# Substitutions in a minibinder against a PadR family regulator

Our target is a PadR family transcriptional regulator from Gemmatimonadota.

Target sequence: MASATPDPASHVPLSDLAFHILLALGAGAQHGYAMGKEIERRSGGRLSPATGSLYQALRRLHRDGLIEEAHRGRILPGTDSRRQYFKLTRFGKEVFQLEASRLQALLLAARDIGLVPDLA

Starting binder: MTKFEKLDELNRIFRDGEGAENPARVQELKDELIREFGSARELLEAARIMAPPPALDEIEKILKPDIEAEQ

Here is the predicted structure of the unmutated complex.
């Protein structure tokens, strides 16, 4: 029998691009162009997603229910309400938290063998 | 050029304030993008997601007649 509730584990592991998109949305709703700039900034320029790749990833995350449309511009004066903003859904937050736990376990293993310095 | 590369060029032209200096190129990109995205409405939807702030205003202006024609 199919579950009535989607399972976050079915979306883990996230691709690198999907992970960065959800991370960029963690601080609030964002526009697609701005997400691309934030991903580039956070990676020190190592990851600069092509427009098509970012666009298609956003559409897939939306289809799968991890992000949803938001109208951030209607909250702040002077923002462009015509731009399409996205925000994390509750399900998207659950998927991201599960992925973050997986990565934390891997980082702890790397610390145990001396490949990553201990936290201060 | 892919359609996303063409959209990037259109976005850059408008972001840099070069639209009036390149009217033929802007028209060529518009016509090709409408065809490749399938409609002026679909192109506008992509621009609403991907265009930088100043470019969206210009893209809406040049697409307005095409969107009205698609009704």
């Amino acid at each position: 029998m199919a579950s009535a509730t989607p399972d976050p584990a079915s979306h883990v592991p996230l691709s690198d691009l999907a992970f960065h998109i959800l991370l960029a949305l963690g601080a609030g709703a964002q526009h697609g162009y701005a997400m691309g700039k934030e991903i580039e900034r956070r990676s020190g320029g190592r990851l600069s997603p092509a427009t098509g790749s970012l666009y298609q990833a956003l559409r897939r995350l939306h289809r799968d229910g991890l992000i949803e449309e938001a109208h951030r511009g209607r909250i702040l004066p002077g923002t462009d309400s015509r731009r399409q903003y996205f925000k994390l859904t509750r399900f998207g937050k659950e998927v991201f938290q599960l992925e973050a736990s997986r990565l934390q376990a891997l980082l702890l293993a790397a610390r145990d063998i001396g490949l990553v310095p201990d936290l201060a | 050029m892919t359609k996303f590369e063409k959209l990037d060029e259109l976005n850059r032209i408008f972001r840099d304030g070069e639209g009036a200096e390149n009217p033929a190129r802007v028209q060529e990109l518009k016509d090709e993008l409408i065809r490749e995205f399938g409609s002026a409405r679909e192109l506008l939807e992509a621009a609403r997601i991907m265009a930088p702030p100043p470019a969206l205003d210009e893209i809406e202006k040049i697409l307005k007649p095409d969107i009205e024609a698609e009704q």

Every structure and binding effect we discuss is a computed estimate that would need experimental confirmation.

## Arginine 15 to glutamine, alanine 47 to arginine, arginine 48 to methionine, glutamate 60 to methionine

This variant is predicted to associate far less readily than our baseline, the starting design, and has no reliable bound structure. In the baseline, binder Arg48 hydrogen-bonds to the backbone of target Arg82, while binder Glu60 forms a salt bridge with that arginine. Methionine can do neither job, a plausible cost, although the substitutions at 15 and 47 may contribute too.

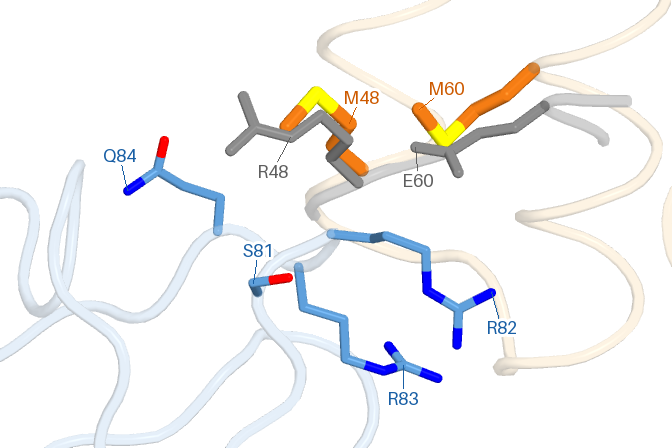
Arginine 48 and glutamate 60 to methionine beside target Arg82 and Gln84, with old side chains gray, new ones orange and target residues blue. Each close-up shows one of several predicted models, with close polar atoms joined by dashes; the text follows the consensus of the predictions, so the two can differ.

## Phenylalanine 4 to leucine, arginine 48 to glutamate, proline 53 to glycine, leucine 56 to arginine

We look at these four together, and the predicted call is greatly reduced binding, with no dependable placement. Binder Phe4, in helix 1, originally rests against target Thr51, Gly52 and Tyr55, and leucine offers less surface. The variant also reverses the charge at 48, removes the proline that touches target Arg83, and adds positive charge near that arginine. Any of these could matter.

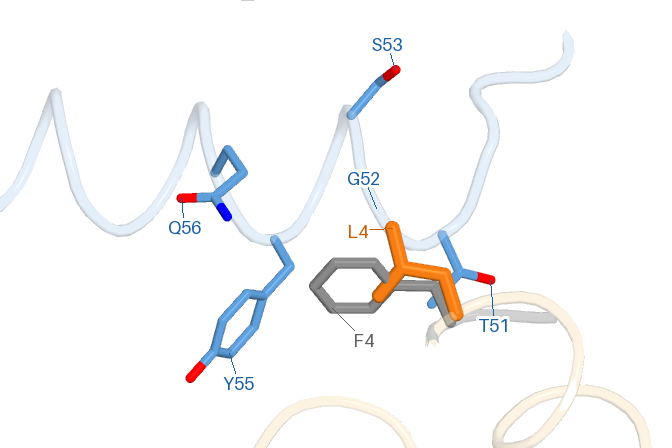
Phenylalanine 4 to leucine, overlaid on the earlier design's pose, near target Thr51, Gly52 and Tyr55.

## Phenylalanine 4 to isoleucine, aspartate 8 to glutamate, alanine 46 to leucine, alanine 47 to valine

For this variant, the modelled interface binds far worse, and its arrangement is uncertain. Notice where the substitutions converge: binder Phe4 and Ala46 both contact target Tyr55, while binder Asp8 hydrogen-bonds to target Thr51. Reshaping several side chains against one helix may spoil their joint fit.

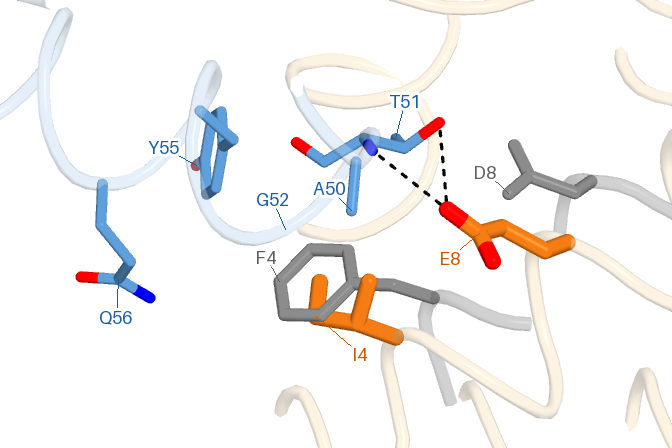
Phenylalanine 4 to isoleucine and aspartate 8 to glutamate, facing target Thr51, Gly52 and Tyr55.

## Proline 53 to aspartate

The aspartate variant probably binds about equally, according to the prediction, so we keep proline. In binder helix 4, packing against target Arg83 becomes a salt bridge, and the backbone of binder Pro52 gains a hydrogen bond to the same arginine. Meanwhile, binder Arg48 and Ile49 lose their backbone hydrogen bonds to target His31. Gains and losses may simply cancel.

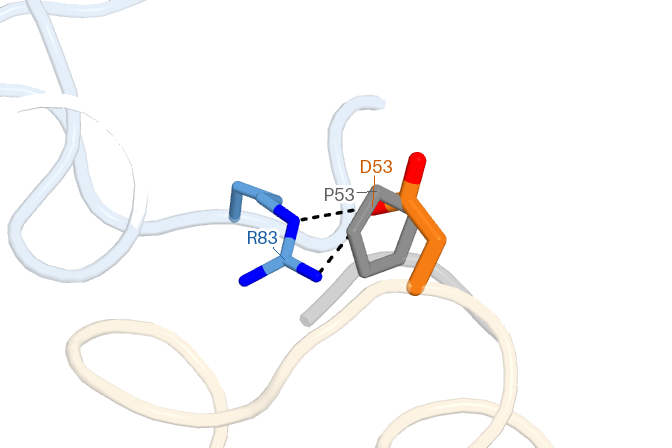
Proline 53 to aspartate beside target Arg83.

## Arginine 15 to tyrosine, alanine 46 to glutamate, arginine 48 to tyrosine, alanine 51 to phenylalanine

Predicted binding deteriorates sharply versus the baseline, and no trustworthy complex emerges. Glutamate puts a charge where binder Ala46 meets target Tyr55. Aromatic rings replace binder Arg48 and Ala51, whose backbones bond to target Gln84 and Arg83 respectively. Crowding along that target loop is conceivable, but we cannot single out a cause.

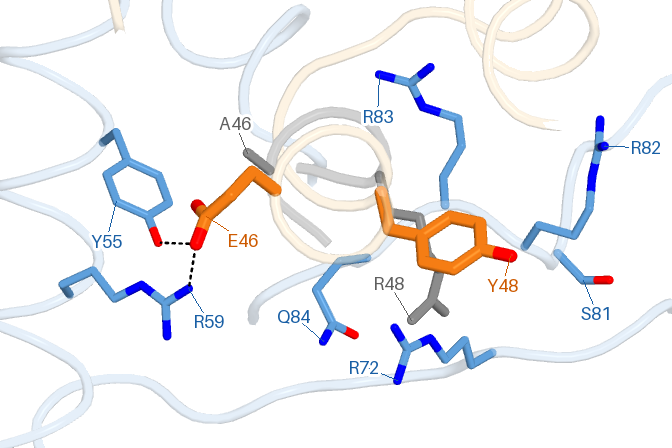
Arginine 48 to tyrosine and alanine 46 to glutamate, with target Tyr55, Arg82 and Gln84.

## Alanine 47 to threonine, isoleucine 49 to glutamine, methionine 50 to phenylalanine, proline 52 to glutamate

Here's what this set does to the binder: it lowers predicted affinity. Binder Gln49 adds hydrogen bonds to the backbone of target Gly32 and Gln84, but gives up isoleucine's packing on target Tyr55. Binder Phe50 keeps methionine's neighbors, target Gly32, Thr51, Leu54 and Tyr55, and also reaches Leu58. Binder Glu52 still touches target Tyr33, and Thr47 only grazes target Arg83.

Elsewhere, binder Ala46 leaves target Tyr55, and binder Arg48 loses its backbone bonds to target His31 and Gln84. The new contacts apparently fail to compensate for a less well seated helix 3.

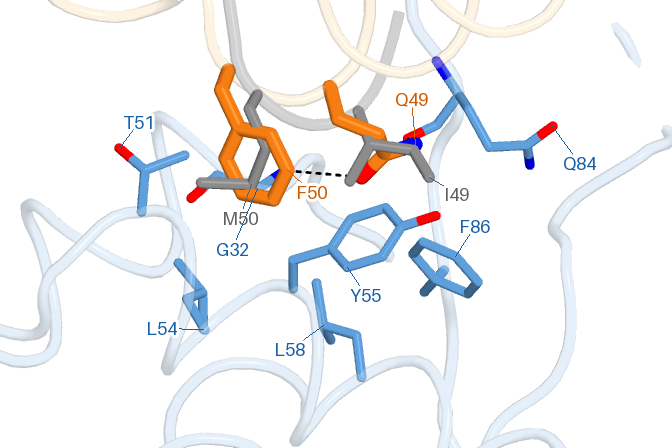
Isoleucine 49 to glutamine and methionine 50 to phenylalanine among target Gly32, Leu54, Tyr55 and Phe86.

## Glutamate 60 to aspartate

With aspartate here, the binder is expected to associate less readily than the baseline. The salt bridge to target Arg82 survives, but the shorter side chain no longer packs against it. Binder Pro53 moves from target Arg83 to Tyr33, and the backbone bonds to target His31 disappear. Perhaps holding the bridge with less reach shifts the binder.

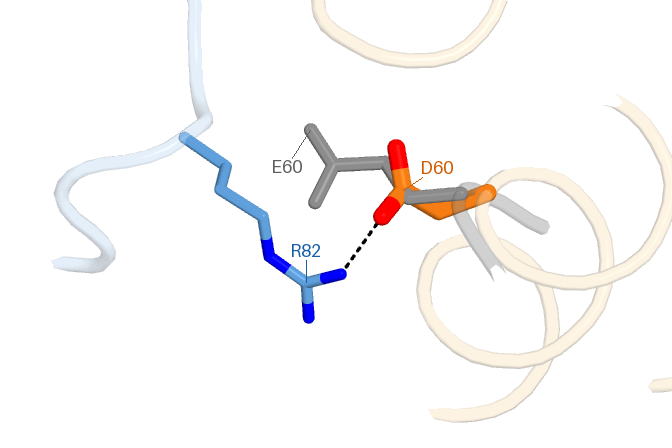
Glutamate 60 to aspartate beside target Arg82.

## Alanine 46 to tyrosine

We try tyrosine at this helix 3 position, and the predicted call is reduced binding. It contacts target Tyr55, just as alanine does. However, the bonds to target His31 go, binder Pro53 trades target Arg83 for Tyr33, and binder Arg48 approaches the like charge of target Arg72. That suggests a ring too bulky to fit without displacing its surroundings.

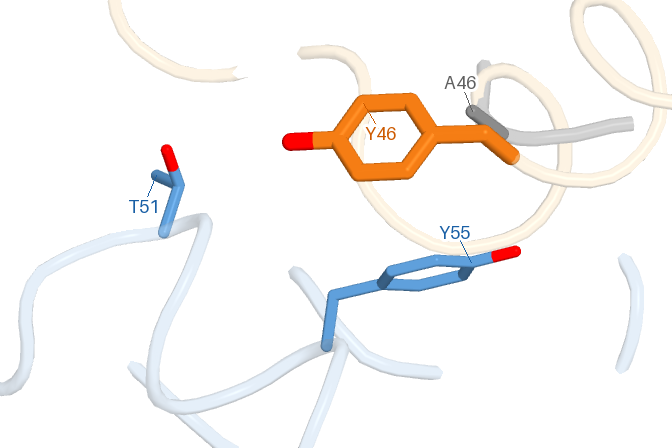
Alanine 46 to tyrosine near target Thr51 and Tyr55.

## Leucine 43 to phenylalanine, alanine 51 to serine, proline 54 to glutamate, proline 65 to alanine

For this variant, the computed interface binds better, and all four substitutions enter the baseline. The contacts do not explain why. Binder positions 43, 54 and 65 make no lasting contact with the target before or after. Binder Ser51 merely brushes target His31, Tyr33 and Arg83, where alanine had a backbone hydrogen bond to Arg83. Removing prolines from helix 4 might help the fold, but no substitution is tested separately.

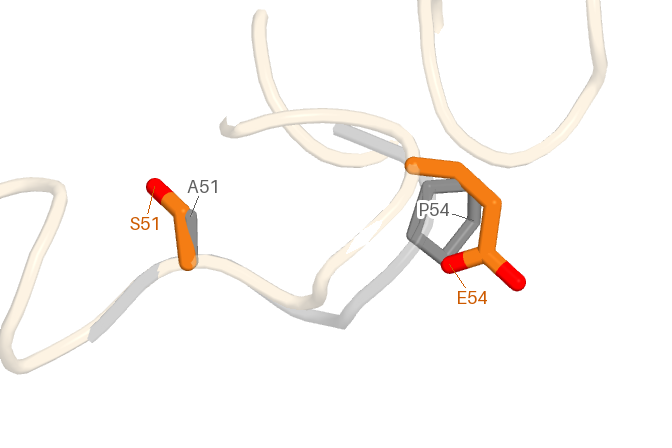
Alanine 51 to serine and proline 54 to glutamate, with no target residue close enough to draw.

## Methionine 50 to aspartate, proline 52 to arginine, leucine 56 to glutamine, aspartate 57 to glutamate

This variant probably binds far worse, the prediction says, and it finds no convincing position on the target. Aspartate at 50 is a natural suspect, since burying a charge against target Leu54 and Tyr55 would be costly. But we also alter binder Pro52, which rests on target Tyr33, and binder Leu56 and Asp57, which both meet target Arg82, so the blame stays unassigned.

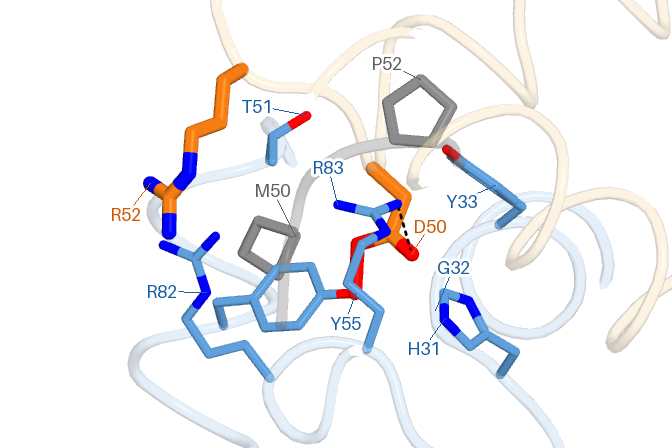
Methionine 50 to aspartate and proline 52 to arginine near target Tyr33, Thr51 and Tyr55.

## Aspartate 8 to glutamate

Modelled binding deteriorates versus the baseline, so aspartate stays. Both side chains hydrogen-bond to target Thr51, and the contacts offer no explanation. Glutamate's extra flexibility could make the same bond more expensive to hold in place.

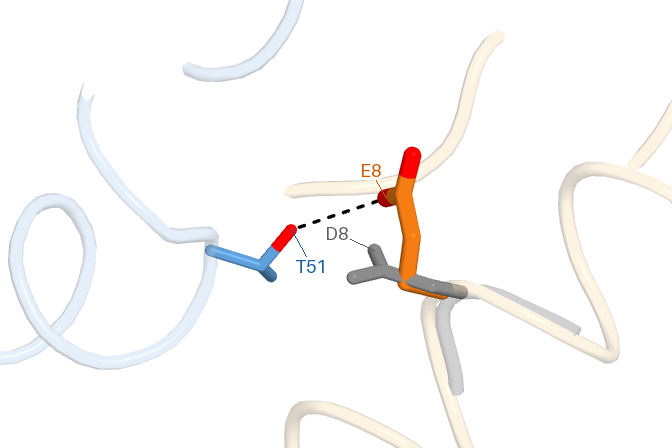
Aspartate 8 to glutamate beside target Thr51.

## Alanine 46 to valine

Here's what valine does to this binder: it raises predicted affinity, and we carry it forward. The partner is still target Tyr55. I would infer that a compact, branched side chain covers more of that ring than alanine, without the displacement we saw with tyrosine.

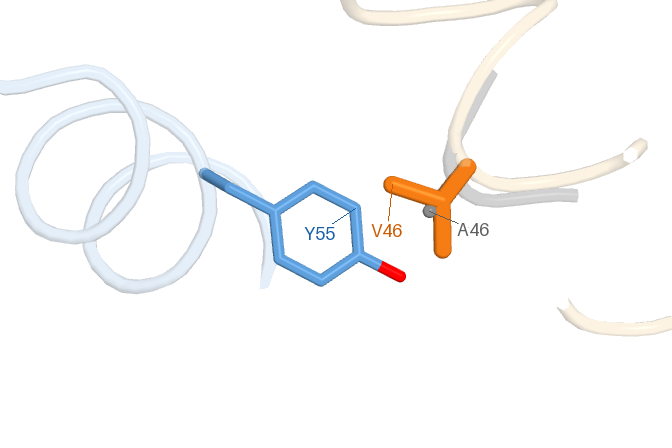
Alanine 46 to valine beside target Tyr55.

## Leucine 56 to glutamine

The glutamine variant is predicted to associate more readily and becomes the baseline. Leucine, in binder helix 4, simply leans on target Arg83. Glutamine hydrogen-bonds to that residue and to the backbone of target Arg82, so an amide seems better matched to this polar loop. Recall that the same substitution appeared in a set with much weaker predicted binding: a group's outcome can hide a useful member.

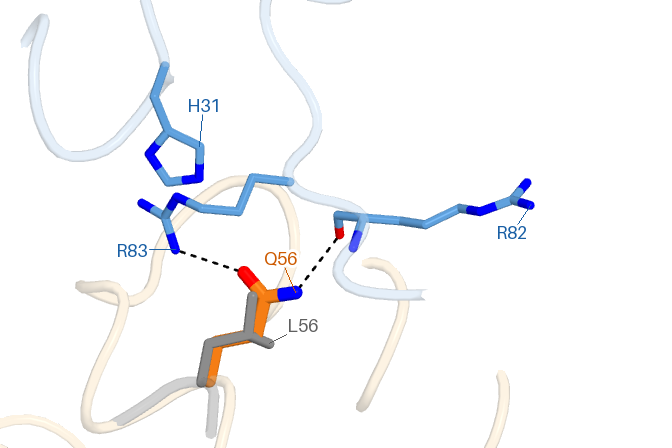
Leucine 56 to glutamine with target His31, Arg82 and Arg83.

## Methionine 50 to histidine

We look at histidine alone, and the predicted call is greatly reduced binding, with no credible docked arrangement. Methionine, at the end of binder helix 3, nestles among target Gly32, Thr51, Leu54 and Tyr55. Histidine is rigid and polar, and may find no suitable hydrogen-bond partners there. Since the earlier phenylalanine variant still docked, polarity seems a likelier problem than the ring itself.

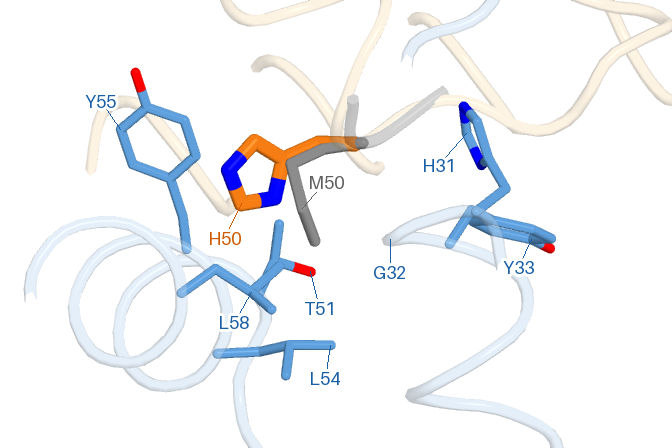
Methionine 50 to histidine, overlaid on the earlier design's pose, among target Gly32, Thr51, Leu54 and Tyr55.

## Valine 46 to phenylalanine

For the phenylalanine variant, the predicted interface binds far worse. The ring touches target Thr51 as well as Tyr55, while binder Asp57 ends up near the like charge of target Asp80. As with tyrosine, the likely lesson is that space here is limited, and touching more residues need not mean a better fit.

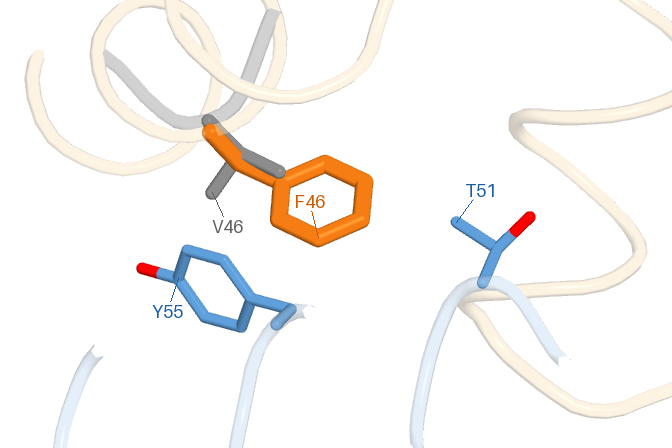
Valine 46 to phenylalanine against target Thr51 and Tyr55.

## Valine 46 to tyrosine, isoleucine 49 to methionine, methionine 50 to arginine, proline 53 to valine

This variant probably binds far worse, with no well-defined complex predicted. It replaces binder Val46, Ile49 and Met50, which all press on target Tyr55, along with the proline against target Arg83. Bulk at 46 and charge at 50 both fit our earlier concerns, though their effects cannot be separated.

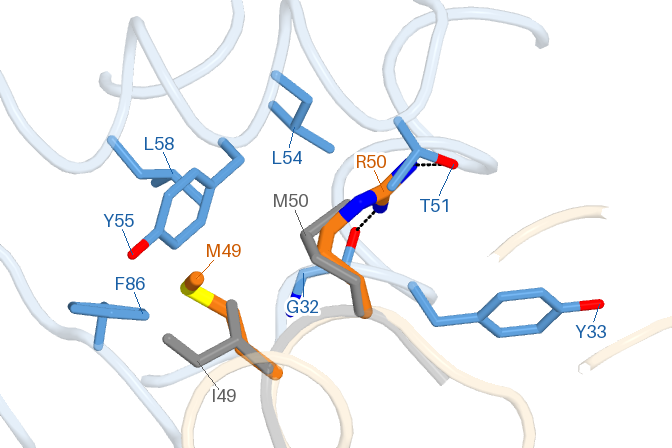
Isoleucine 49 to methionine and methionine 50 to arginine among target Tyr33, Leu54, Tyr55 and Phe86.

## What this target wants from a binder

Our best design combines phenylalanine 43, serine 51, glutamate 54 and alanine 65 with valine 46 and glutamine 56. It is predicted to bind far better than the start, with a confidently modelled interface.

Final binder: MTKFEKLDELNRIFRDGEGAENPARVQELKDELIREFGSAREFLEVARIMSPPEAQDEIEKILKADIEAEQ

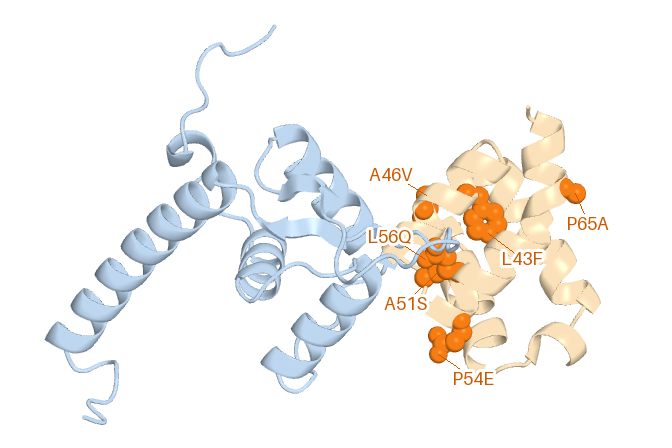
The final complex, with the target pale blue, the binder pale orange and side chains that differ from the start as orange spheres.

The predictions favor nonpolar side chains around target Tyr55: binder Phe4, a compact valine at 46, Ile49 and a flexible methionine at 50. Beside them, the short Asp8 hydrogen-bonds to target Thr51. The backbone of binder Arg48 and Ile49 bonds to target His31, Gly32, Tyr33 and Gln84. Phe4, Arg48 and Ile49 are only ever changed in groups, so their side-chain preferences are less certain.

Along the target's Arg82 and Arg83 loop, the predictions favor a hydrogen-bonding glutamine at binder position 56, with Pro53 and the backbone of Ser51 also meeting target Arg83. Binder Pro52 and Arg15 engage target Tyr33. The starting salt bridges to target Arg82 are absent from the final model, so they may not be essential.

Finally, the predictions argue against aromatic bulk at binder position 46, polar or charged residues at 50, a longer acid at 8 and a shorter one at 60.